# Minibinder substitutions against an alphaproteobacterial iron transporter

The target was an iron transporter from Alphaproteobacteria, or possibly one domain of it.

Target sequence: MPASRGAESPLSQARKGQRGVIVRVGGETGRSESIDPEELERRLLEMGFVEGAAFEVLHEGLFGRDPIAVRIDDMRVALRRREAAAVTVQFEEA

Starting binder sequence: DEELIKKLLLKMLEEDGGYIRLPPPPNSKEPIYMLGSSGDKEDLEKFVKDVVEMFKDELEEILKKQ

In silico complex, binder last:
């Protein structure tokens, strides 16, 4: 297959130091086991996870696991991969 | 104290449905948010523990609030 268009990935695959932009919130890329997807989306939007927002991955757990912390605008958000999977992003080239 | 911070954050997450908003530390303009989903108590405890480790110094400053 040719390279994917836009190189979209779930935020749950982020590694420390990566930057990128938010594509959308509420996609079907992952699941929160017990929170209503609408509620998760609303909370993410309140924290600035909006289309086009720039982000930077500040921290990650051991071996790239839970949790991650990302900077969006002037906010820092700590979340687990299950919540981050609801966010679709495009990572910047290194 | 780190243990007290962990207990407080866990209680707040449980009461607020897996969401915490903390004010920015005195030396920063950037607030810290914790966004979790409800799940087993064990999952939330681990989440809080890991976040406290990530932001230990800043969380201590926020709790001093001065």
């Amino acid at each position: 297959m040719p390279a994917s268009r836009g190189a979209e990935s779930p935020l749950s695959q982020a590694r420390k130091g990566q930057r990128g932009v938010i594509v959308r919130v509420g996609g079907e890329t992952g699941r929160s086991e017990s929170i209503d997807p609408e509620e998760l989306e609303r909370r993410l939007l309140e924290m600035g996870f909006v289309e086009g927002a720039a982000f930077e991955v500040l921290h990650e757990g051991l071996f790239g696991r839970d949790p991650i912390a990302v900077r969006i605008d002037d906010m820092r958000v700590a979340l687990r991969r299950r919540e981050a999977a609801a966010v679709t992003v495009q990572f910047e080239e290194a | 104290d780190e243990e007290l911070i962990k207990k407080l954050l866990l209680k707040m997450l449980e009461e607020d449905g897996g969401y915490i908003r903390l004010p920015p530390p005195p030396n920063s303009k950037e607030p810290i948010y914790m966004l979790g989903s409800s799940g087993d108590k064990e999952d939330l405890e681990k989440f809080v523990k890991d976040v406290v480790e990530m932001f230990k110094d800043e969380l201590e400053e926020i709790l001093k609030k001065q």

All structures and effects on binding were computed, and none was tested experimentally.

## Design 1: E30→P and E58→M

With E30→P and E58→M, the design was predicted to fall behind its parent, the starting binder. Binder loop residue E30 had formed salt bridges with target R71 and R76, and E58, in the binder's second helix, had also paired with R76. Proline and methionine still touched R76 but could not complement its charge. The lost salt bridges probably explained the decline, though neither substitution was tested alone. Both were dropped.

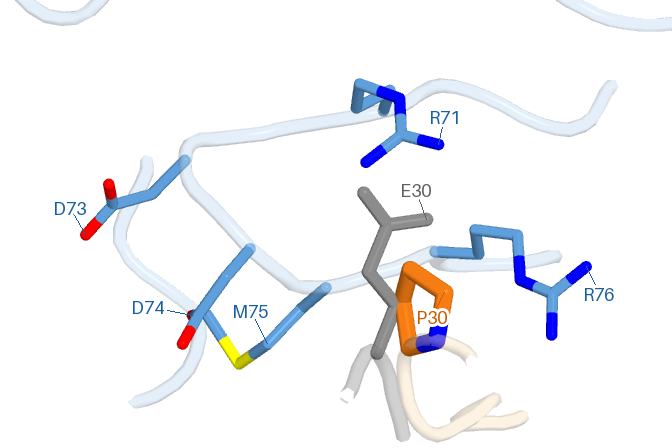
E30→P, with the old side chain in gray, the new one in orange, and target residues including R71, D74 and R76 in blue. Each close-up shows one of several predicted models, with close polar atoms joined by dashes; a bond that most other predictions lack is treated as absent in the text.

## Design 2: F47→P and D50→A

Once F47→P and D50→A were made, the binder was expected to bind far worse. In the parent's second helix, F47 lay against target P67, A78, L79 and R80, and D50 also met P67. The variant could not be placed reliably on the target. Proline may have both distorted the helix and removed an aromatic anchor, but alanine's share was unresolved. The parent was kept.

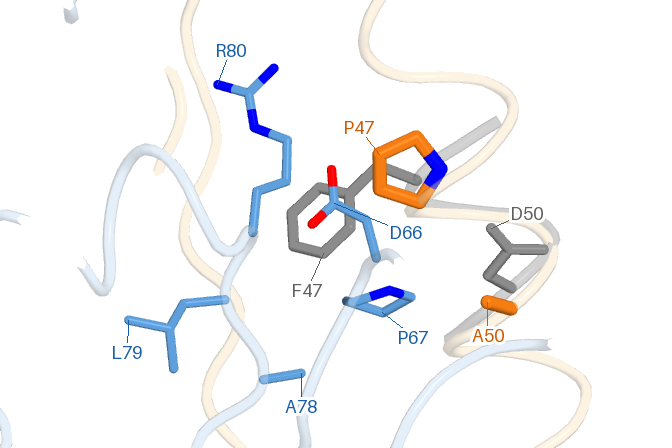
F47→P and D50→A, shown with target P67, A78, L79 and R80.

## Design 3: G39→P and D50→N

The variant carrying G39→P and D50→N was modeled as roughly equivalent to the parent. Proline gave the binder loop a contact with target I35, where glycine had no steady partner, and asparagine preserved the contact with target P67. Elsewhere, binder D43 gained a salt bridge to target R80, while binder S37 lost a backbone hydrogen bond to target E83. Gains and losses may have canceled, and neither substitution was retained.

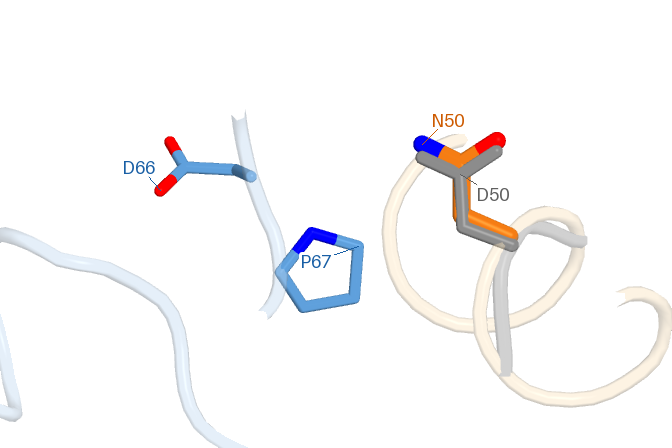
D50→N beside target D66 and P67.

## Design 4: D50→S

Introducing D50→S left predicted affinity essentially unchanged. Serine rested against target P67 as aspartate had, suggesting that this helix position did not need a negative charge. A salt bridge between binder D43 and target R82 disappeared without evident cost. The parent stayed in place.

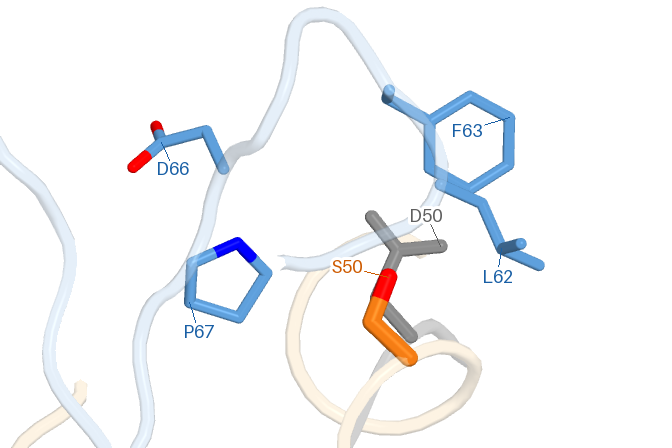
D50→S with target L62, F63, D66 and P67.

## Design 5: S28→E and Y33→M

With S28→E and Y33→M, the design matched the parent in predicted binding. In the binder loop, glutamate turned serine's marginal contact with target R76 into a salt bridge. In the binder's second strand, methionine kept tyrosine's contacts with target M47, M75 and V77, along with the backbone hydrogen bonds to R76 and A78. That hydrophobic patch apparently did not require a ring. Neither substitution was carried forward.

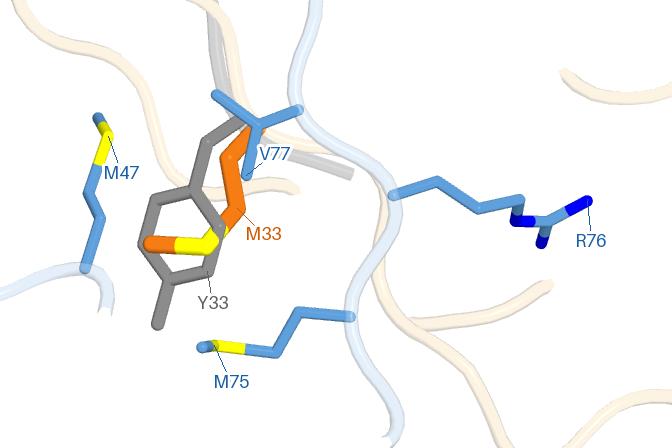
Y33→M among target M47, M75, R76 and V77.

## Design 6: Y19→V and E58→Y

After Y19→V and E58→Y, the binder was predicted to bind worse. Valine, in its first strand, still reached target R43 and M47, but tyrosine at binder position 58 gave up the salt bridge to target R76 and found no lasting partner. The lost charge pair was a plausible cause, as in design 1, although the smaller valine could also have contributed. Both were discarded.

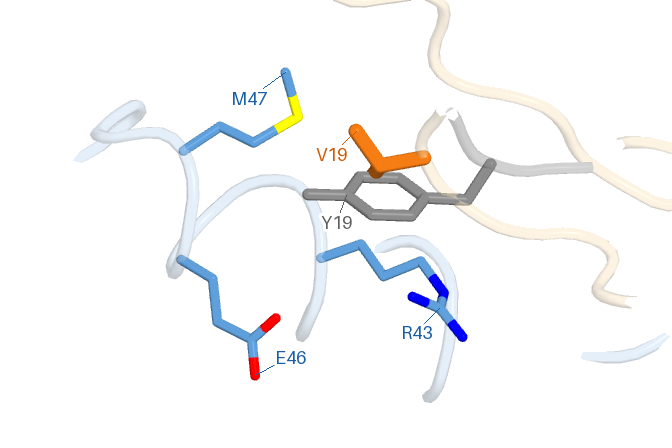
Y19→V near target R43, E46 and M47.

## Design 7: M54→Q

Set against the parent, the M54→Q variant was a weaker binder in the predictions. From the binder's second helix, methionine had lain across target H59, E60 and P67. Glutamine kept H59 and hydrogen-bonded to the P67 backbone, but lost the other packing, while binder F55 lost touch with H59. The site seemed to reward nonpolar coverage more than a hydrogen bond, and methionine stayed.

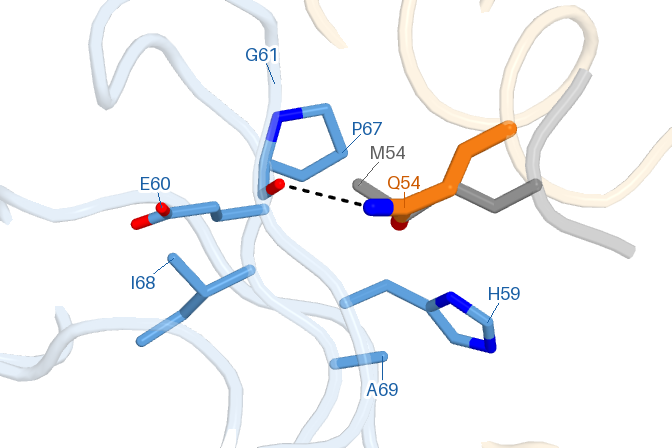
M54→Q with target H59, E60, P67 and their neighbors.

## Design 8: L35→I and F55→L

Introducing L35→I and F55→L made little difference to computed affinity. In the binder's second strand, isoleucine kept leucine's contacts with target L44 and M47 and its backbone bond to A78, while trading L40 and R43 for V77. Leucine at helix position 55 only grazed target H59 and A69, but binder M54 now reached A69, perhaps compensating. The parent was retained.

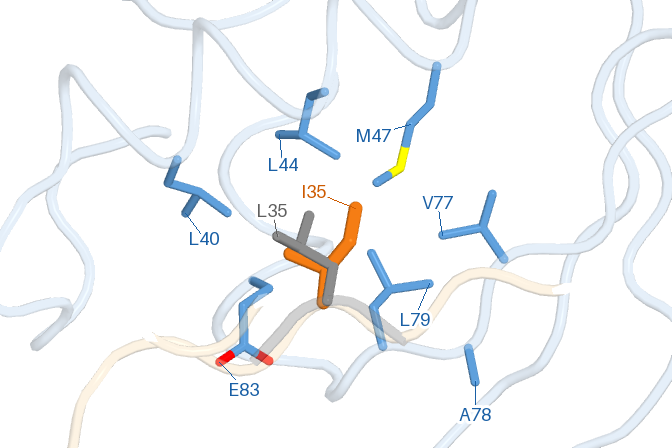
L35→I among target L40, L44, M47, V77 and A78.

## Design 9: Y33→V and M54→F

With Y33→V and M54→F, the design was predicted to outperform the parent. Valine preserved the strand pairing and the contacts with target M47, M75 and V77. Phenylalanine covered target H59, E60 and P67, as methionine had, and extended to G61, I68 and A69. This broader packing was the likelier source of the gain, though the substitutions were not separated. The design became the new parent.

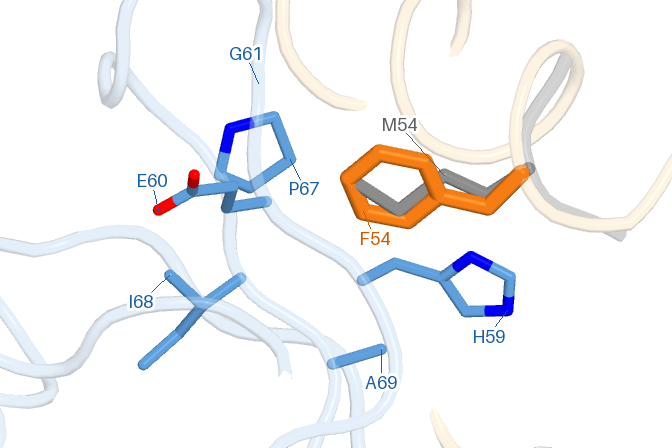
M54→F with target H59, E60, G61, P67, I68 and A69.

## Design 10: G39→D and D50→S

Once G39→D and D50→S were made, the binder was expected to bind about equally well. The loop glycine had only brushed target I35. Aspartate made a backbone hydrogen bond to target E33 but also brought like charges together, possibly offsetting the benefit. Serine again maintained the contact with target P67. Neither was adopted.

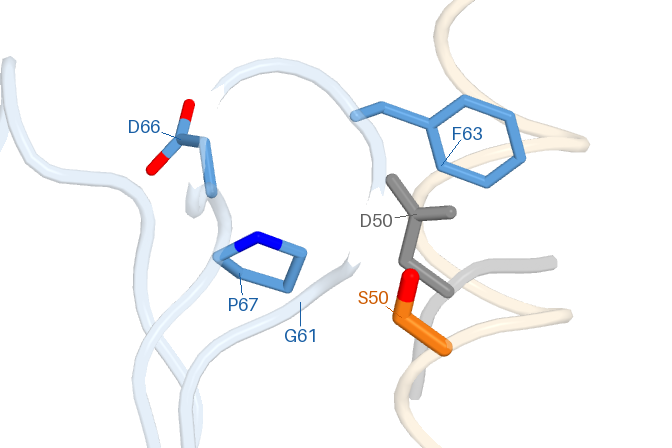
D50→S near target G61, F63, D66 and P67.

## Design 11: V33→P and F54→V

The variant with V33→P and F54→V was predicted to be a far weaker binder than the parent, and no dependable bound arrangement emerged. Binder V33 had paired with the backbone of target R76 and A78, and proline lacks the amide hydrogen that such pairing uses. Valine was also probably too small to cover the surface around target H59 and P67 as phenylalanine had. Either could have been responsible, and both were dropped.

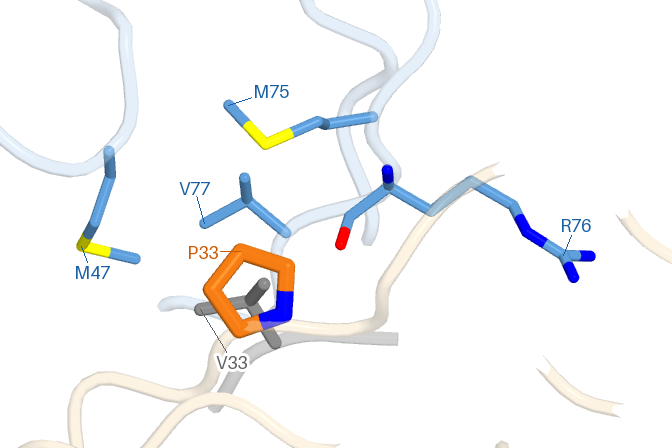
V33→P shown with target M47, M75, R76 and V77.

## Design 12: L35→F and F55→H

Introducing L35→F and F55→H left modeled affinity about where it was. On the binder strand, phenylalanine kept target L40 and R43, lost L44, and added I35, M47, L79 and E83. On the helix, histidine retained little of the former packing against target H59, A69 and R76. The changes may have offset each other, or each may have mattered little. The parent was kept.

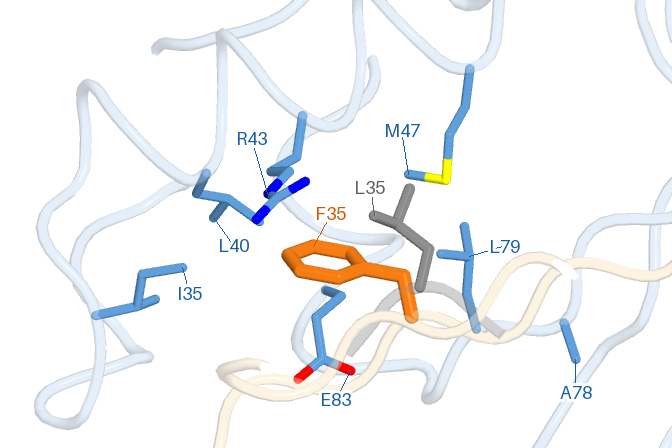
L35→F among target I35, L40, R43, M47, L79 and E83.

## Design 13: F47→E

With F47→E in the design, the parent remained by far the better predicted binder. Glutamate still touched target P67 and formed a salt bridge with R80, but it lost the ring's contacts with target A78 and L79 and sat near the negatively charged D66. This isolated substitution suggested that a salt bridge could not replace hydrophobic packing at this helix position. It was rejected.

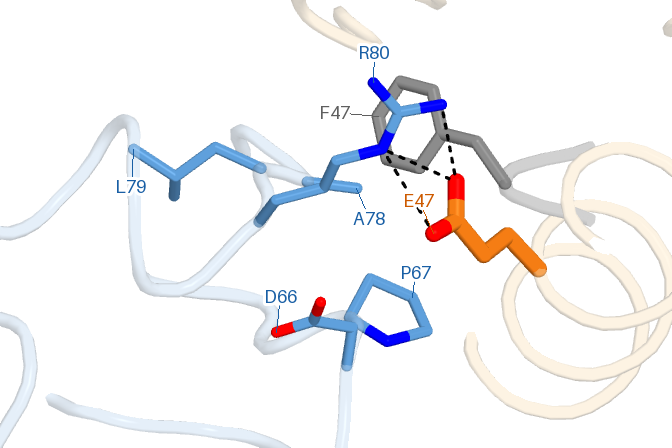
F47→E with target D66, P67, A78, L79 and R80.

## Design 14: G36→R and S37→K

After G36→R and S37→K, the binder was predicted to bind worse. In the loop following its second strand, arginine made only glancing contacts, as glycine had. Lysine lost serine's hydrogen bonds to target E83 and lay against the positively charged target R80. Lost bonding and charge repulsion were both plausible causes, and neither substitution was kept.

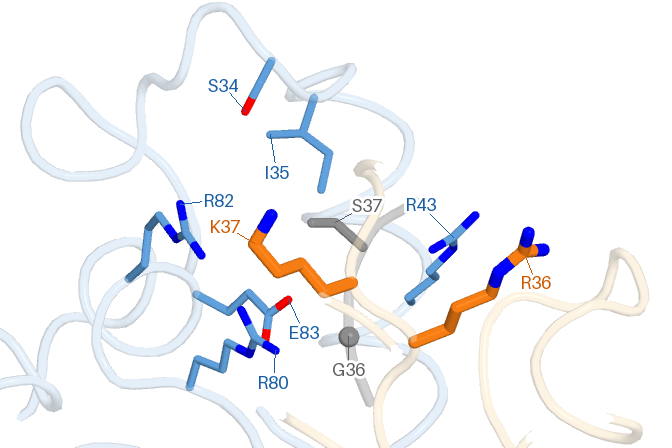
G36→R and S37→K near target R43, R80, R82 and E83.

## Design 15: F47→W and D50→W

Compared with the parent, the variant carrying F47→W and D50→W was computed to be a much weaker binder. Its position on the target was too uncertain to assign contacts. Both original helix residues had met target P67, with F47 also fitting against target A78, L79 and R80, so tryptophans a turn apart may have overcrowded the site. Both were discarded.

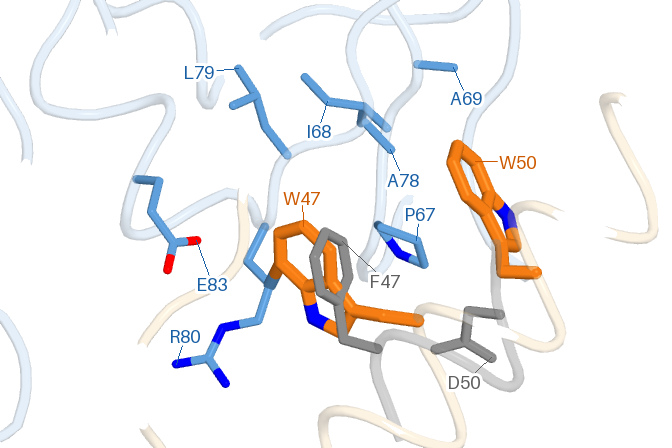
F47→W and D50→W with target P67, A78, L79, R80 and nearby residues.

## Design 16: G36→I

Introducing G36→I increased predicted affinity. The loop glycine had only skimmed target L40, R80 and E83, whereas isoleucine settled against R80, whose long side chain offers nonpolar surface. Binder S38 gained a backbone hydrogen bond to R80, and binder L35 and S37 gained packing with target M47 and E83, respectively. The branched residue may also have steadied the loop. This design became the parent.

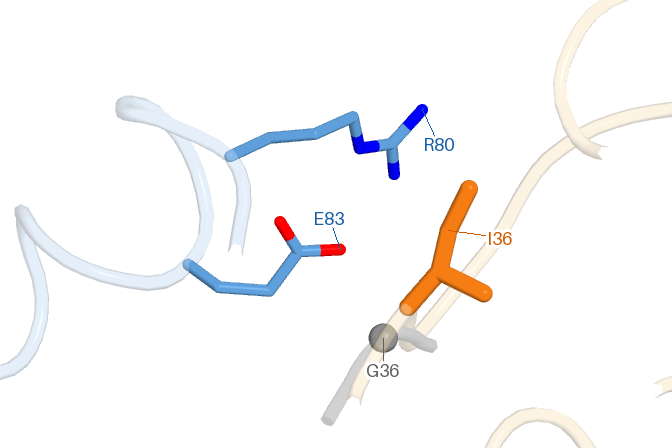
G36→I beside target R80 and E83.

## Design 17: L35→R

With L35→R, the design was predicted to fall far short of the parent. Leucine had nestled among target L40, R43, L44 and M47. Arginine kept the strand's backbone bond to target A78 and reached L79, but lost L40 and L44 and placed its charge near R43. Binder S38 also lost its hydrogen bonds to target R80. A positive charge seemed poorly suited to this largely hydrophobic site, and leucine stayed.

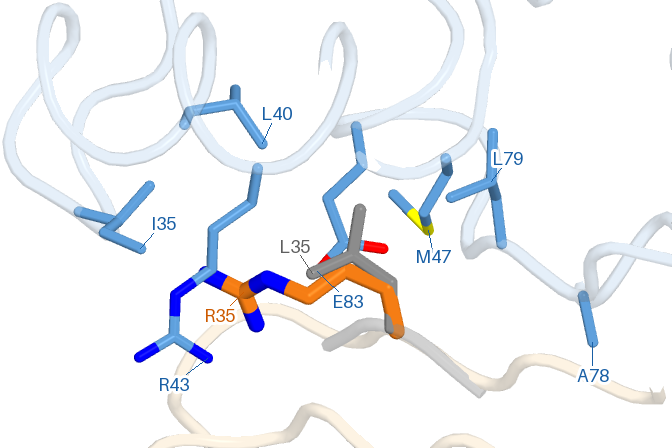
L35→R among target L40, R43, M47, A78 and L79.

## Design 18: Y19→L and P25→T

Once Y19→L and P25→T were made, the binder was expected to bind better. In its first strand, leucine kept tyrosine's contact with target R43 but lost M47. The loop proline had scarcely reached target R76, and threonine had no consistent partner. Binder G17 gained a backbone hydrogen bond to target R43, but the contacts did not clearly explain the improvement. Both substitutions were carried forward.

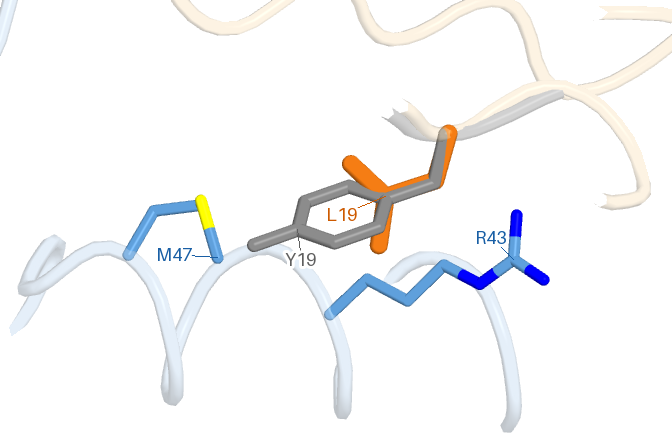
Y19→L beside target R43 and M47.

## Final design: Y19→L, P25→T, Y33→V, G36→I and M54→F

Design 18 was the best overall. It was predicted to bind far better than the starting binder, and its interface was modeled with confidence.

Final binder sequence: DEELIKKLLLKMLEEDGGLIRLPPTPNSKEPIVMLISSGDKEDLEKFVKDVVEFFKDELEEILKKQ

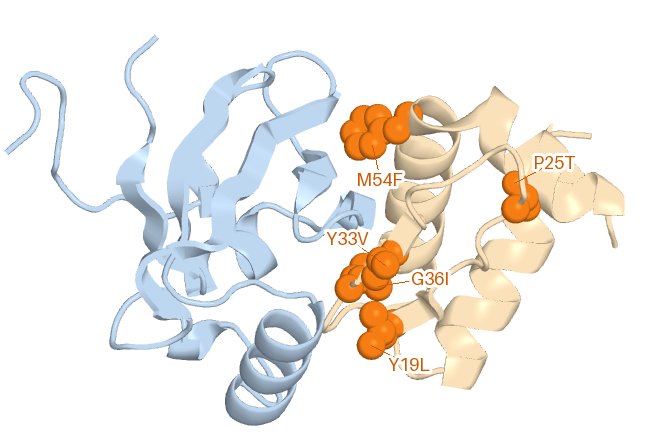
The whole final complex, with the target in pale blue, the binder in pale orange, and side chains that differ from the start as orange spheres.

The predictions favored a binder strand paired with the backbone of target R76 and A78 through binder positions 31, 33 and 35. Position 33 accepted tyrosine, methionine or valine against target M47, M75 and V77. Position 35 suited leucine, with isoleucine and phenylalanine tolerated in paired substitutions. On the binder's second helix, the favored designs placed F47 against target P67, A78, L79 and R80, and F54 across the surface around target H59 and P67.

Around this core, the predictions favored binder I36 against target R80 and binder S37 hydrogen-bonded to target E83. Binder E30 and E58 appeared worth keeping opposite target R71 and R76, and binder L19 with T25 was beneficial, though that evidence came only from paired substitutions. Binder position 50 tolerated small polar residues.

In the binder, the predictions disfavored arginine at 35, glutamate at 47 and glutamine at 54. With less certain attribution, they also argued against proline at 33 or 47, tryptophans at 47 and 50 together, and positive charges at 36 and 37.